Designing a nanobody against RNA polymerase factor sigma-70

How does a binder cover a largely hydrophobic sheet while satisfying the polar groups within it? This site on RNA polymerase factor sigma-70 from Actinomycetes presents aliphatic side chains and a phenylalanine, along with an aspartate and backbone groups that need hydrogen-bond partners once water is displaced.

The target sequence, possibly a single domain, is: MPIQGGGLRAALASVNRQPAVAFYLWRKPEGAYLPLTIDVLRVKGGAITEIVTFHDDQFPRLGLPERLPADGTE

The starting nanobody is: QVQLQESGGGLVQAGGSLRLSCAASGQTSSINIMGWFRQAPGKEREFVALIYLNVGIPYYADSVQGRFTISRDNAETTVYLQMNSLKPEDTAVYYCAANRFGRGISLDGYDYWGQGTQVTVSS

Predicted complex (target, then binder):
Amino acid sequence: MPIQGGGLRAALASVNRQPAVAFYLWRKPEGAYLPLTIDVLRVKGGAITEIVTFHDDQFPRLGLPERLPADGTE
Amino acid sequence: QVQLQESGGGLVQAGGSLRLSCAASGQTSSINIMGWFRQAPGKEREFVALIYLNVGIPYYADSVQGRFTISRDNAETTVYLQMNSLKPEDTAVYYCAANRFGRGISLDGYDYWGQGTQVTVSS
């Protein structure tokens, strides 16, 4: 039985060939995880040298999913 | 509802080392970043180090780069701060903090804070 979220999901992503962590928040009316923020990481030598944060309205421009399904679905 | 417990602070001579620990308990599955901040008397709380838990990639303030190492224990949602080559300027209360929503080093991105542990570096 899938667990319905009231929580947060972090998803690994790539933005302009940089690793990124995208944060999504469960929204009951939509039945999906919707964008919250994304941290784009500049990594050099195994450590981050710069973090750039974008908000939810930037997800389409960055080529990121505008929603994620409930846990356990694909 | 997450609780953070720091340990490992104390008094040490300049050039010495200390290792801080921060154990997270409660609803820890929602924590995505853990980090360390510090506050010296009369100063603003400042960023020291963080680690993105799901990728294991650390980030450091310039003032500690090369001297401090943040790491994690996957099994217990515990992070460590290994502090080497300590200087009197490192004297501060060190706070463990947990971040659920991202935004990197922004202070207001951290929802949970420990009580702090004193680190004193004598010359």

All structures and binding effects here come from calculation rather than experiment. Numbering runs sequentially along each chain, without an antibody scheme, and every mutation is in the binder. Each mutant is compared with the parent sequence, the best design up to that point.

Initially, binder Tyr52 in CDR2 lies against target Val21, Leu41, Ile48 and Ile51 and hydrogen bonds to target Asp39. Binder residues 57 to 59 meet the strand around target Ile48, CDR1 touches target Phe23, and CDR3 reaches target Leu8, Leu36, Thr37 and Asp39.

P58S+Y59D, in CDR2, is predicted to weaken binding greatly. In the parent, Pro58 touches target Ala47 and shares a backbone hydrogen bond with target Ile48, while Tyr59 covers target Ile48, Thr49 and Ile51. The mutant cannot be placed reliably. Serine may loosen the backbone, and aspartate probably suits these isoleucines poorly.

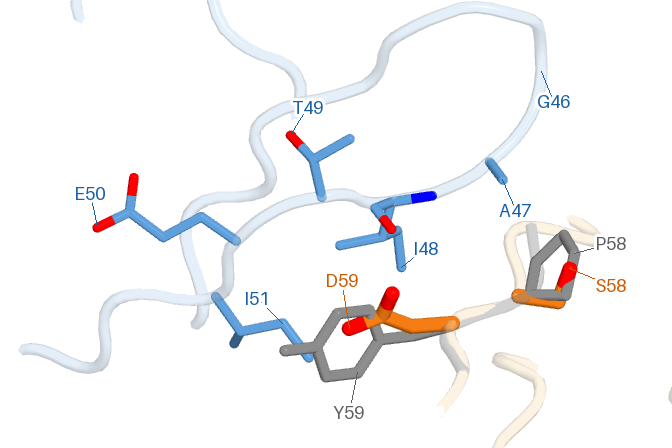
P58S+Y59D is laid onto the parent pose near target Ala47, Ile48 and Ile51, with old side chains gray, new ones orange and target residues blue. In every panel, a dashed line is a polar contact in that particular model; only those that persist from model to model count as bonds in the text.

With G102M+R103N, in CDR3, predicted affinity falls sharply. The parent's Gly102 only grazes target Phe23 and Asp39, and Arg103 bonds to that aspartate through its backbone. No dependable complex emerges. Asparagine could offer the same backbone bond, so a change in loop shape is a plausible cause.

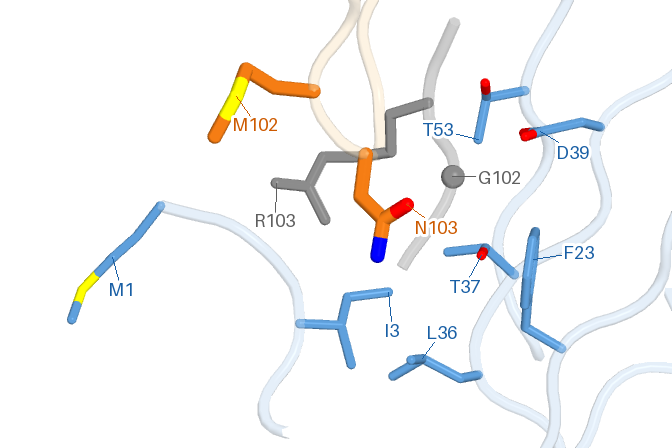
G102M+R103N is shown with target Phe23, Leu36, Thr37 and Asp39.

Y52F+G102S is strongly disfavored by the calculation. Phenylalanine keeps the ring of binder Tyr52 but lacks the hydroxyl that can bond to target Asp39, and covering a carboxylate without a partner is generally costly. This remains an inference, since the new geometry is uncertain and CDR3 also loses a glycine.

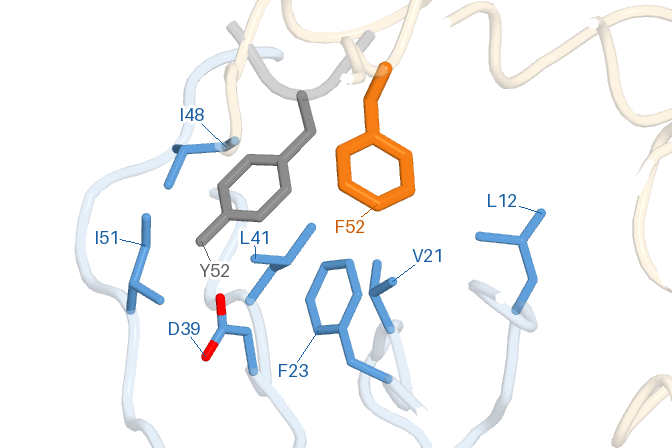
Y52F appears among target Val21, Asp39, Leu41, Ile48 and Ile51.

N32Y+I57A+D108N alters all three CDRs and underperforms badly in silico. Beforehand, binder Asn32 touches target Phe23, binder Ile57 meets target Val43, Ala47 and Ile48, and binder Asp108 has no lasting target partner. Without a trustworthy model of the mutant, the loss cannot be assigned to any one mutation.

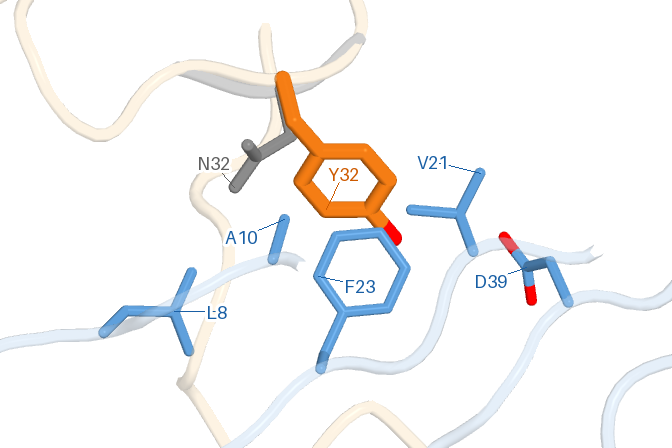
N32Y is overlaid on the parent pose beside target Leu8, Ala10 and Phe23.

For N32E+R103K, the modelled interface deteriorates severely, leaving no well-defined complex. Glutamate would bring a negative charge to where binder Asn32 meets the ring of target Phe23, probably a poor match. Lysine preserves the charge of binder Arg103, though it may not support the loop in the same way.

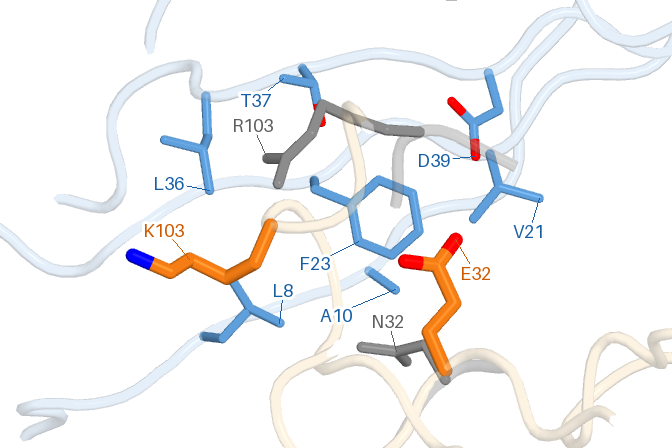
N32E+R103K is superimposed on the parent pose with target Phe23, Thr37 and Asp39.

N32Y+N54L+L107V is predicted to strengthen binding and becomes the parent sequence. Binder Tyr32 keeps the contact with target Phe23 and extends to target Leu8, Arg9 and Ala10. Binder Leu54 adds target Ala10 to the existing contact with target Leu12, while binder position 107 has no stable contact before or after. The backbone hydrogen bonds from binder Phe101 and Gly104 to target Thr37 and Asp39 disappear, so broader nonpolar packing seems to outweigh them. N32Y has now appeared in both a loss and a gain, which shows why a mutation cannot be judged from one combination.

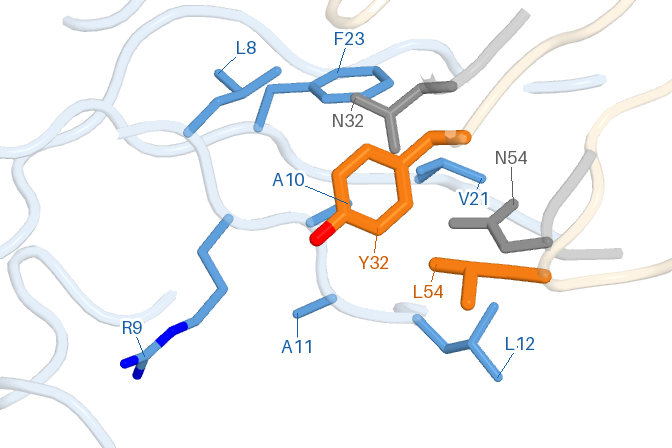
N32Y+N54L is shown against target Leu8, Arg9, Ala10, Leu12 and Phe23.

Predicted affinity drops steeply with Y32V+Y52G. The parent's two tyrosines span the site, from target Leu8 and Ala10 across to target Ile48 and Ile51. The mutant has no credible placement, but valine probably reaches less far, and glycine supplies neither a ring nor a hydroxyl for target Asp39.

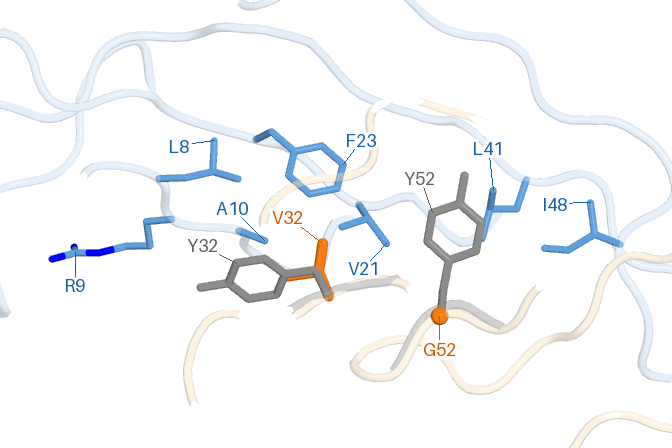
Y32V+Y52G is laid onto the parent pose near target Leu8, Ala10, Phe23, Leu41 and Ile48.

The calculation heavily disfavors Y52K+L54Y+F101V, and its binding mode is unresolved. Lysine would put a charge among the aliphatic neighbors of binder Tyr52. Tyrosine may crowd the place of binder Leu54 at target Ala10 and Leu12, and valine offers less surface than binder Phe101 to target Leu8, Phe23 and Leu36. Any of these could contribute.

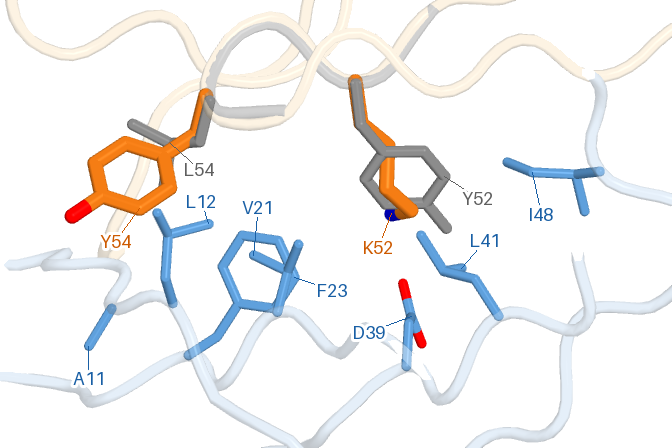
Y52K+L54Y is overlaid on the parent pose with target Leu12, Val21, Asp39 and Leu41.

P58L+G102S underperforms in silico and yields no reliable structure. Binder Pro58 may hold its backbone ready to bond with target Ile48, a restraint that leucine lacks. Binder Gly102 merely brushes target Phe23, Thr37 and Asp39, so any cost of serine might come from crowding or loop conformation.

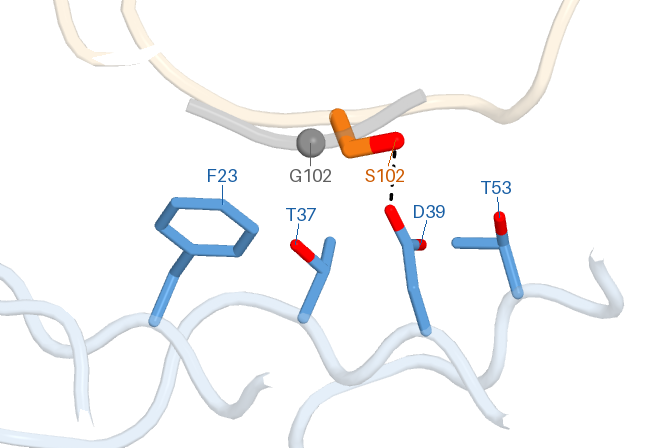
G102S is drawn with target Phe23, Thr37, Asp39 and Thr53.

Y32N+F101K is predicted to weaken binding. Back as asparagine, binder residue 32 retains only target Phe23, and binder Lys101 keeps target Leu36 while losing target Leu8 and Phe23. CDR2 gains contacts, from Leu54 to target Ala11 and from Val55 to target Val21, but these apparently cannot replace the two aromatic rings.

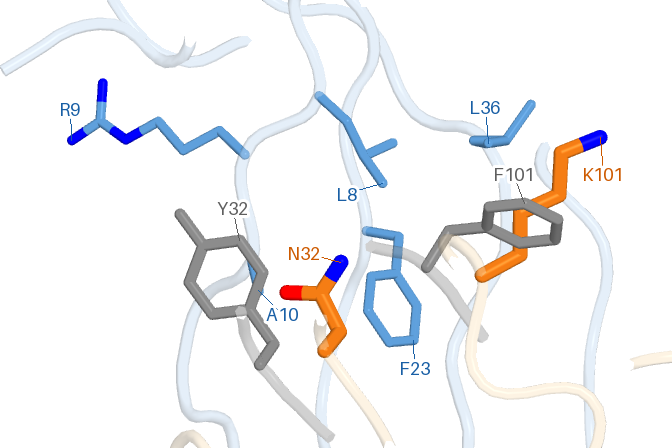
Y32N+F101K appears beside target Leu8, Arg9, Ala10, Phe23 and Leu36.

With Y32R+G102R, predicted affinity is about unchanged, and the parent sequence stays. The nanobody binds in a different pose in this model. Its Arg32 leaves target residues 8 to 10, keeps target Phe23 and hydrogen bonds to target Thr37, while its Arg102 finds no consistent partner. The tie therefore says little about whether either arginine fits the earlier arrangement.

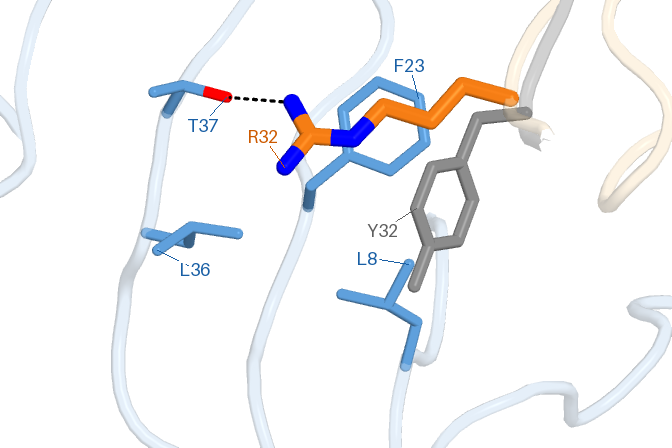
Y32R is shown near target Phe23 and Thr37, with the old binder laid onto the new pose.

I57A+F101Y outperforms the parent in silico, and both mutations are carried forward. Binder Ala57 retains target Ile48 but gives up target Val43 and Ala47. Binder Tyr101 still meets target Phe23 and Leu36, exchanging target Leu8 for Ile3. These contacts do not clearly explain the gain, although they suggest that bulk at binder position 57 is dispensable.

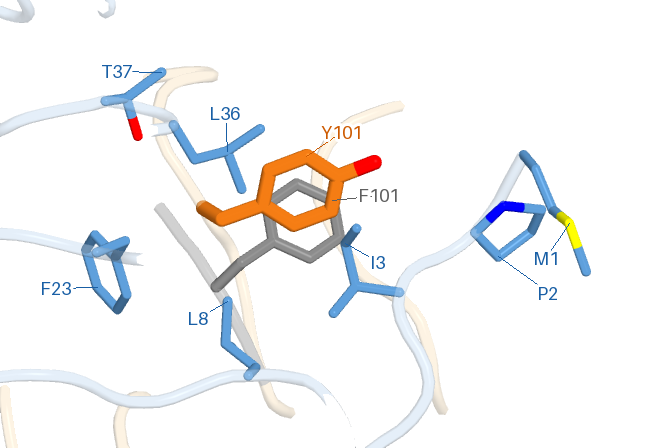
F101Y is drawn among target Ile3, Leu8, Phe23 and Leu36.

The calculation is essentially indifferent to Y59M+Y101L, which is not adopted. Binder Met59 holds target Ile48 and Ile51 but loses target Thr49, and binder Leu101 touches only target Phe23. In possible compensation, binder Tyr32 gains a hydrogen bond to the backbone of target Ala10, and binder Tyr60 reaches target Ala47. Both replacements are hydrophobic, which may explain why they are tolerated.

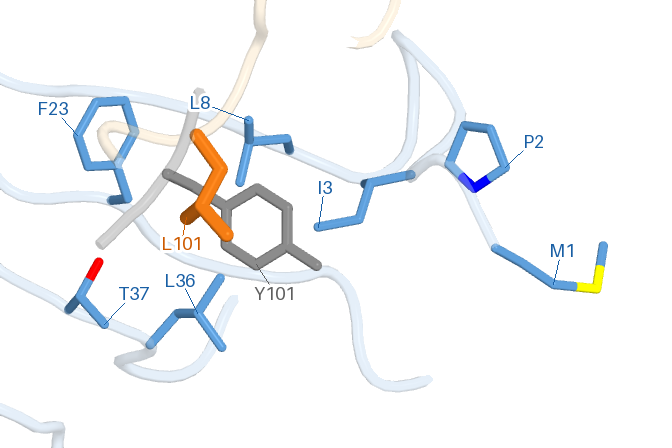
Y101L is shown with target Ile3, Phe23 and Leu36.

With L54F+Y101F, the modelled interface deteriorates. Binder Phe54 meets target Ala10 and Leu12 just as leucine does, and binder Phe101 returns from target Ile3 to Leu8. The larger side chain in CDR2 finds no new partner and may fit less well, but the missing hydroxyl in CDR3 could also matter.

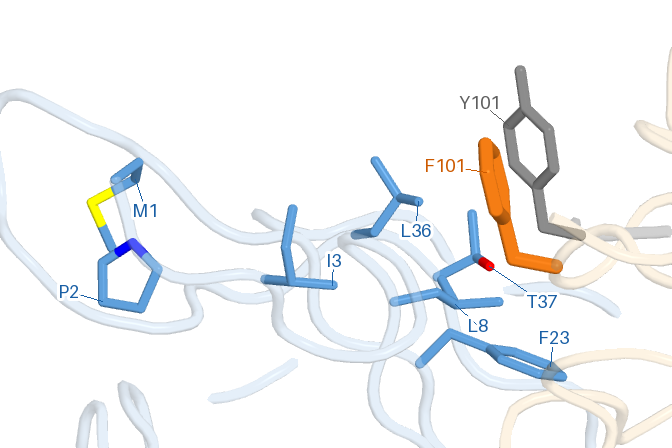
Y101F appears near target Ile3, Leu8, Phe23 and Leu36.

I33L+G104R brings a large fall in predicted affinity, with no convincing bound structure. In the parent, Ile33 of CDR1 rests on target Phe23, and Gly104 of CDR3 has no persistent target contact. Leucine branches differently and might disturb that packing, while arginine might prevent a turn that glycine allows.

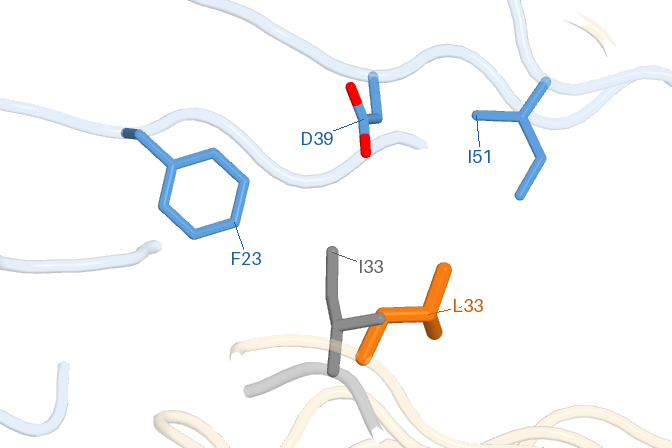
I33L is drawn beside target Phe23, Asp39 and Ile51.

R100F+Y101F is favored by the calculation and becomes the parent sequence. The salt bridge between binder Arg100 and target Asp39 is lost, and the new Phe100 makes no sustained target contact. Binder Phe101 now lies on target Leu8 and Phe23, releasing target Ile3 and Leu36, and binder Tyr110 gains target Gly7 and Leu25.

CDR3 may be settling into a better overall fit, and a salt bridge can be worth little once the cost of desolvating its charges is paid. Since Y101F also occurs in the disfavored pairing with L54F, its companion mutation appears to decide the result.

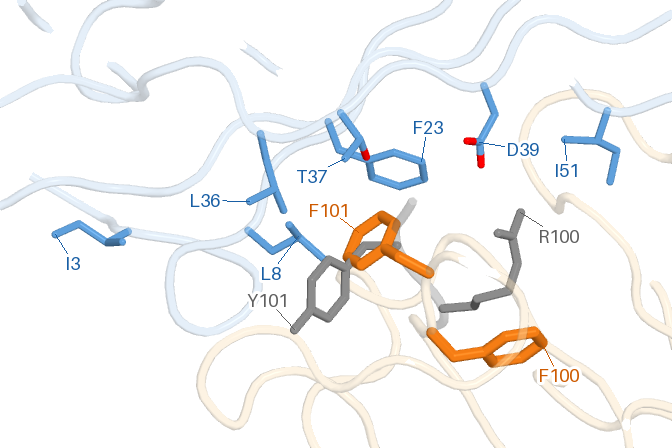
R100F+Y101F is shown with target Ile3, Leu8, Phe23, Leu36 and Asp39.

Y32H+D108G is predicted to weaken binding. Binder His32 keeps target Leu8, Arg9 and Ala10 and adds a hydrogen bond to the backbone of that leucine, but loses target Phe23. The smaller ring may be unable to span both patches. Binder position 108 has no stable target contact in either form, yet both mutants that replace its aspartate fare worse, so an indirect role is possible.

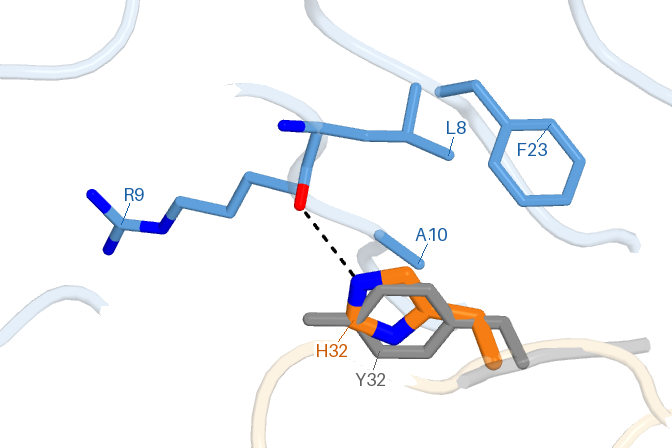
Y32H appears against target Leu8, Arg9, Ala10 and Phe23.

V55H+N99W underperforms by a wide margin in silico. In the parent, Val55 of CDR2 touches target Leu41, and Asn99 of CDR3 touches target Leu8. Both replacements are larger, so crowding is a reasonable guess, though the mutant's position on the target is too uncertain to confirm it.

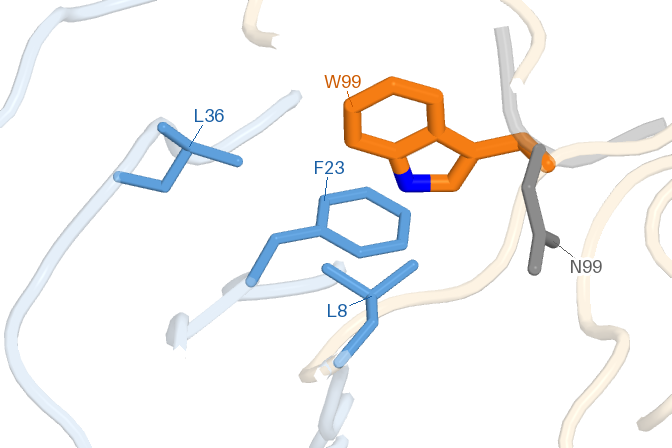
N99W is laid onto the parent pose near target Leu8, Phe23 and Leu36.

The best design overall carries N32Y+N54L+I57A+R100F+L107V, with position 101 back at phenylalanine. It far outperforms the starting nanobody in silico, and its interface is modelled with confidence.

Its sequence is: QVQLQESGGGLVQAGGSLRLSCAASGQTSSIYIMGWFRQAPGKEREFVALIYLLVGAPYYADSVQGRFTISRDNAETTVYLQMNSLKPEDTAVYYCAANFFGRGISVDGYDYWGQGTQVTVSS

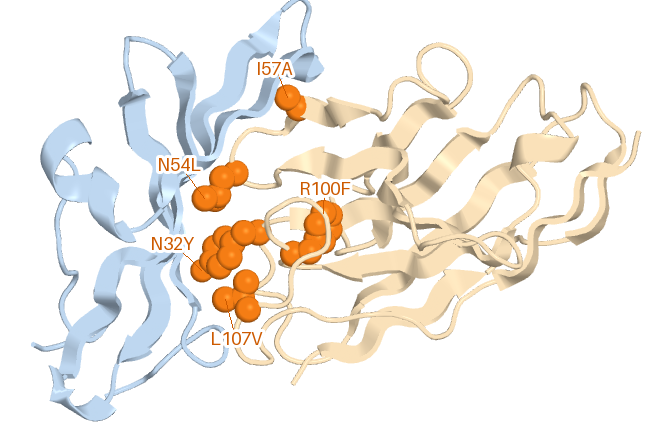
The whole final complex shows the target in pale blue and the binder in pale orange, with side chains that differ from the start as orange spheres.

For this target, the predictions favor broad nonpolar coverage with a few well-placed hydrogen bonds. In the binder's CDR2, that means Tyr52, whose ring covers aliphatic residues while its hydroxyl serves target Asp39, and Pro58, whose backbone pairs with target Ile48. Binder position 59 suits tyrosine, or perhaps methionine, over target Ile48 and Ile51. Leucine at binder position 54 covers target residues 10 to 12, and alanine suffices at binder position 57.

Around target Leu8 and Phe23, the favored binder residues are Tyr32, Ile33 and a hydrophobic side chain at 101, aromatic in every improved design. Binder Val107 and Tyr110 extend the final interface to target Leu36 and Leu25, respectively, and a salt bridge from binder position 100 appears unnecessary.

The calculations disfavor mutants that replace binder Tyr52 or Pro58, put acidic residues at binder positions 32 or 59, or add bulk at 54, 55 or 99. Changes to binder residues 102 to 104 accompany either a predicted loss or a different pose. Because every mutant combines mutations, each of these preferences is an inference that single substitutions would need to test.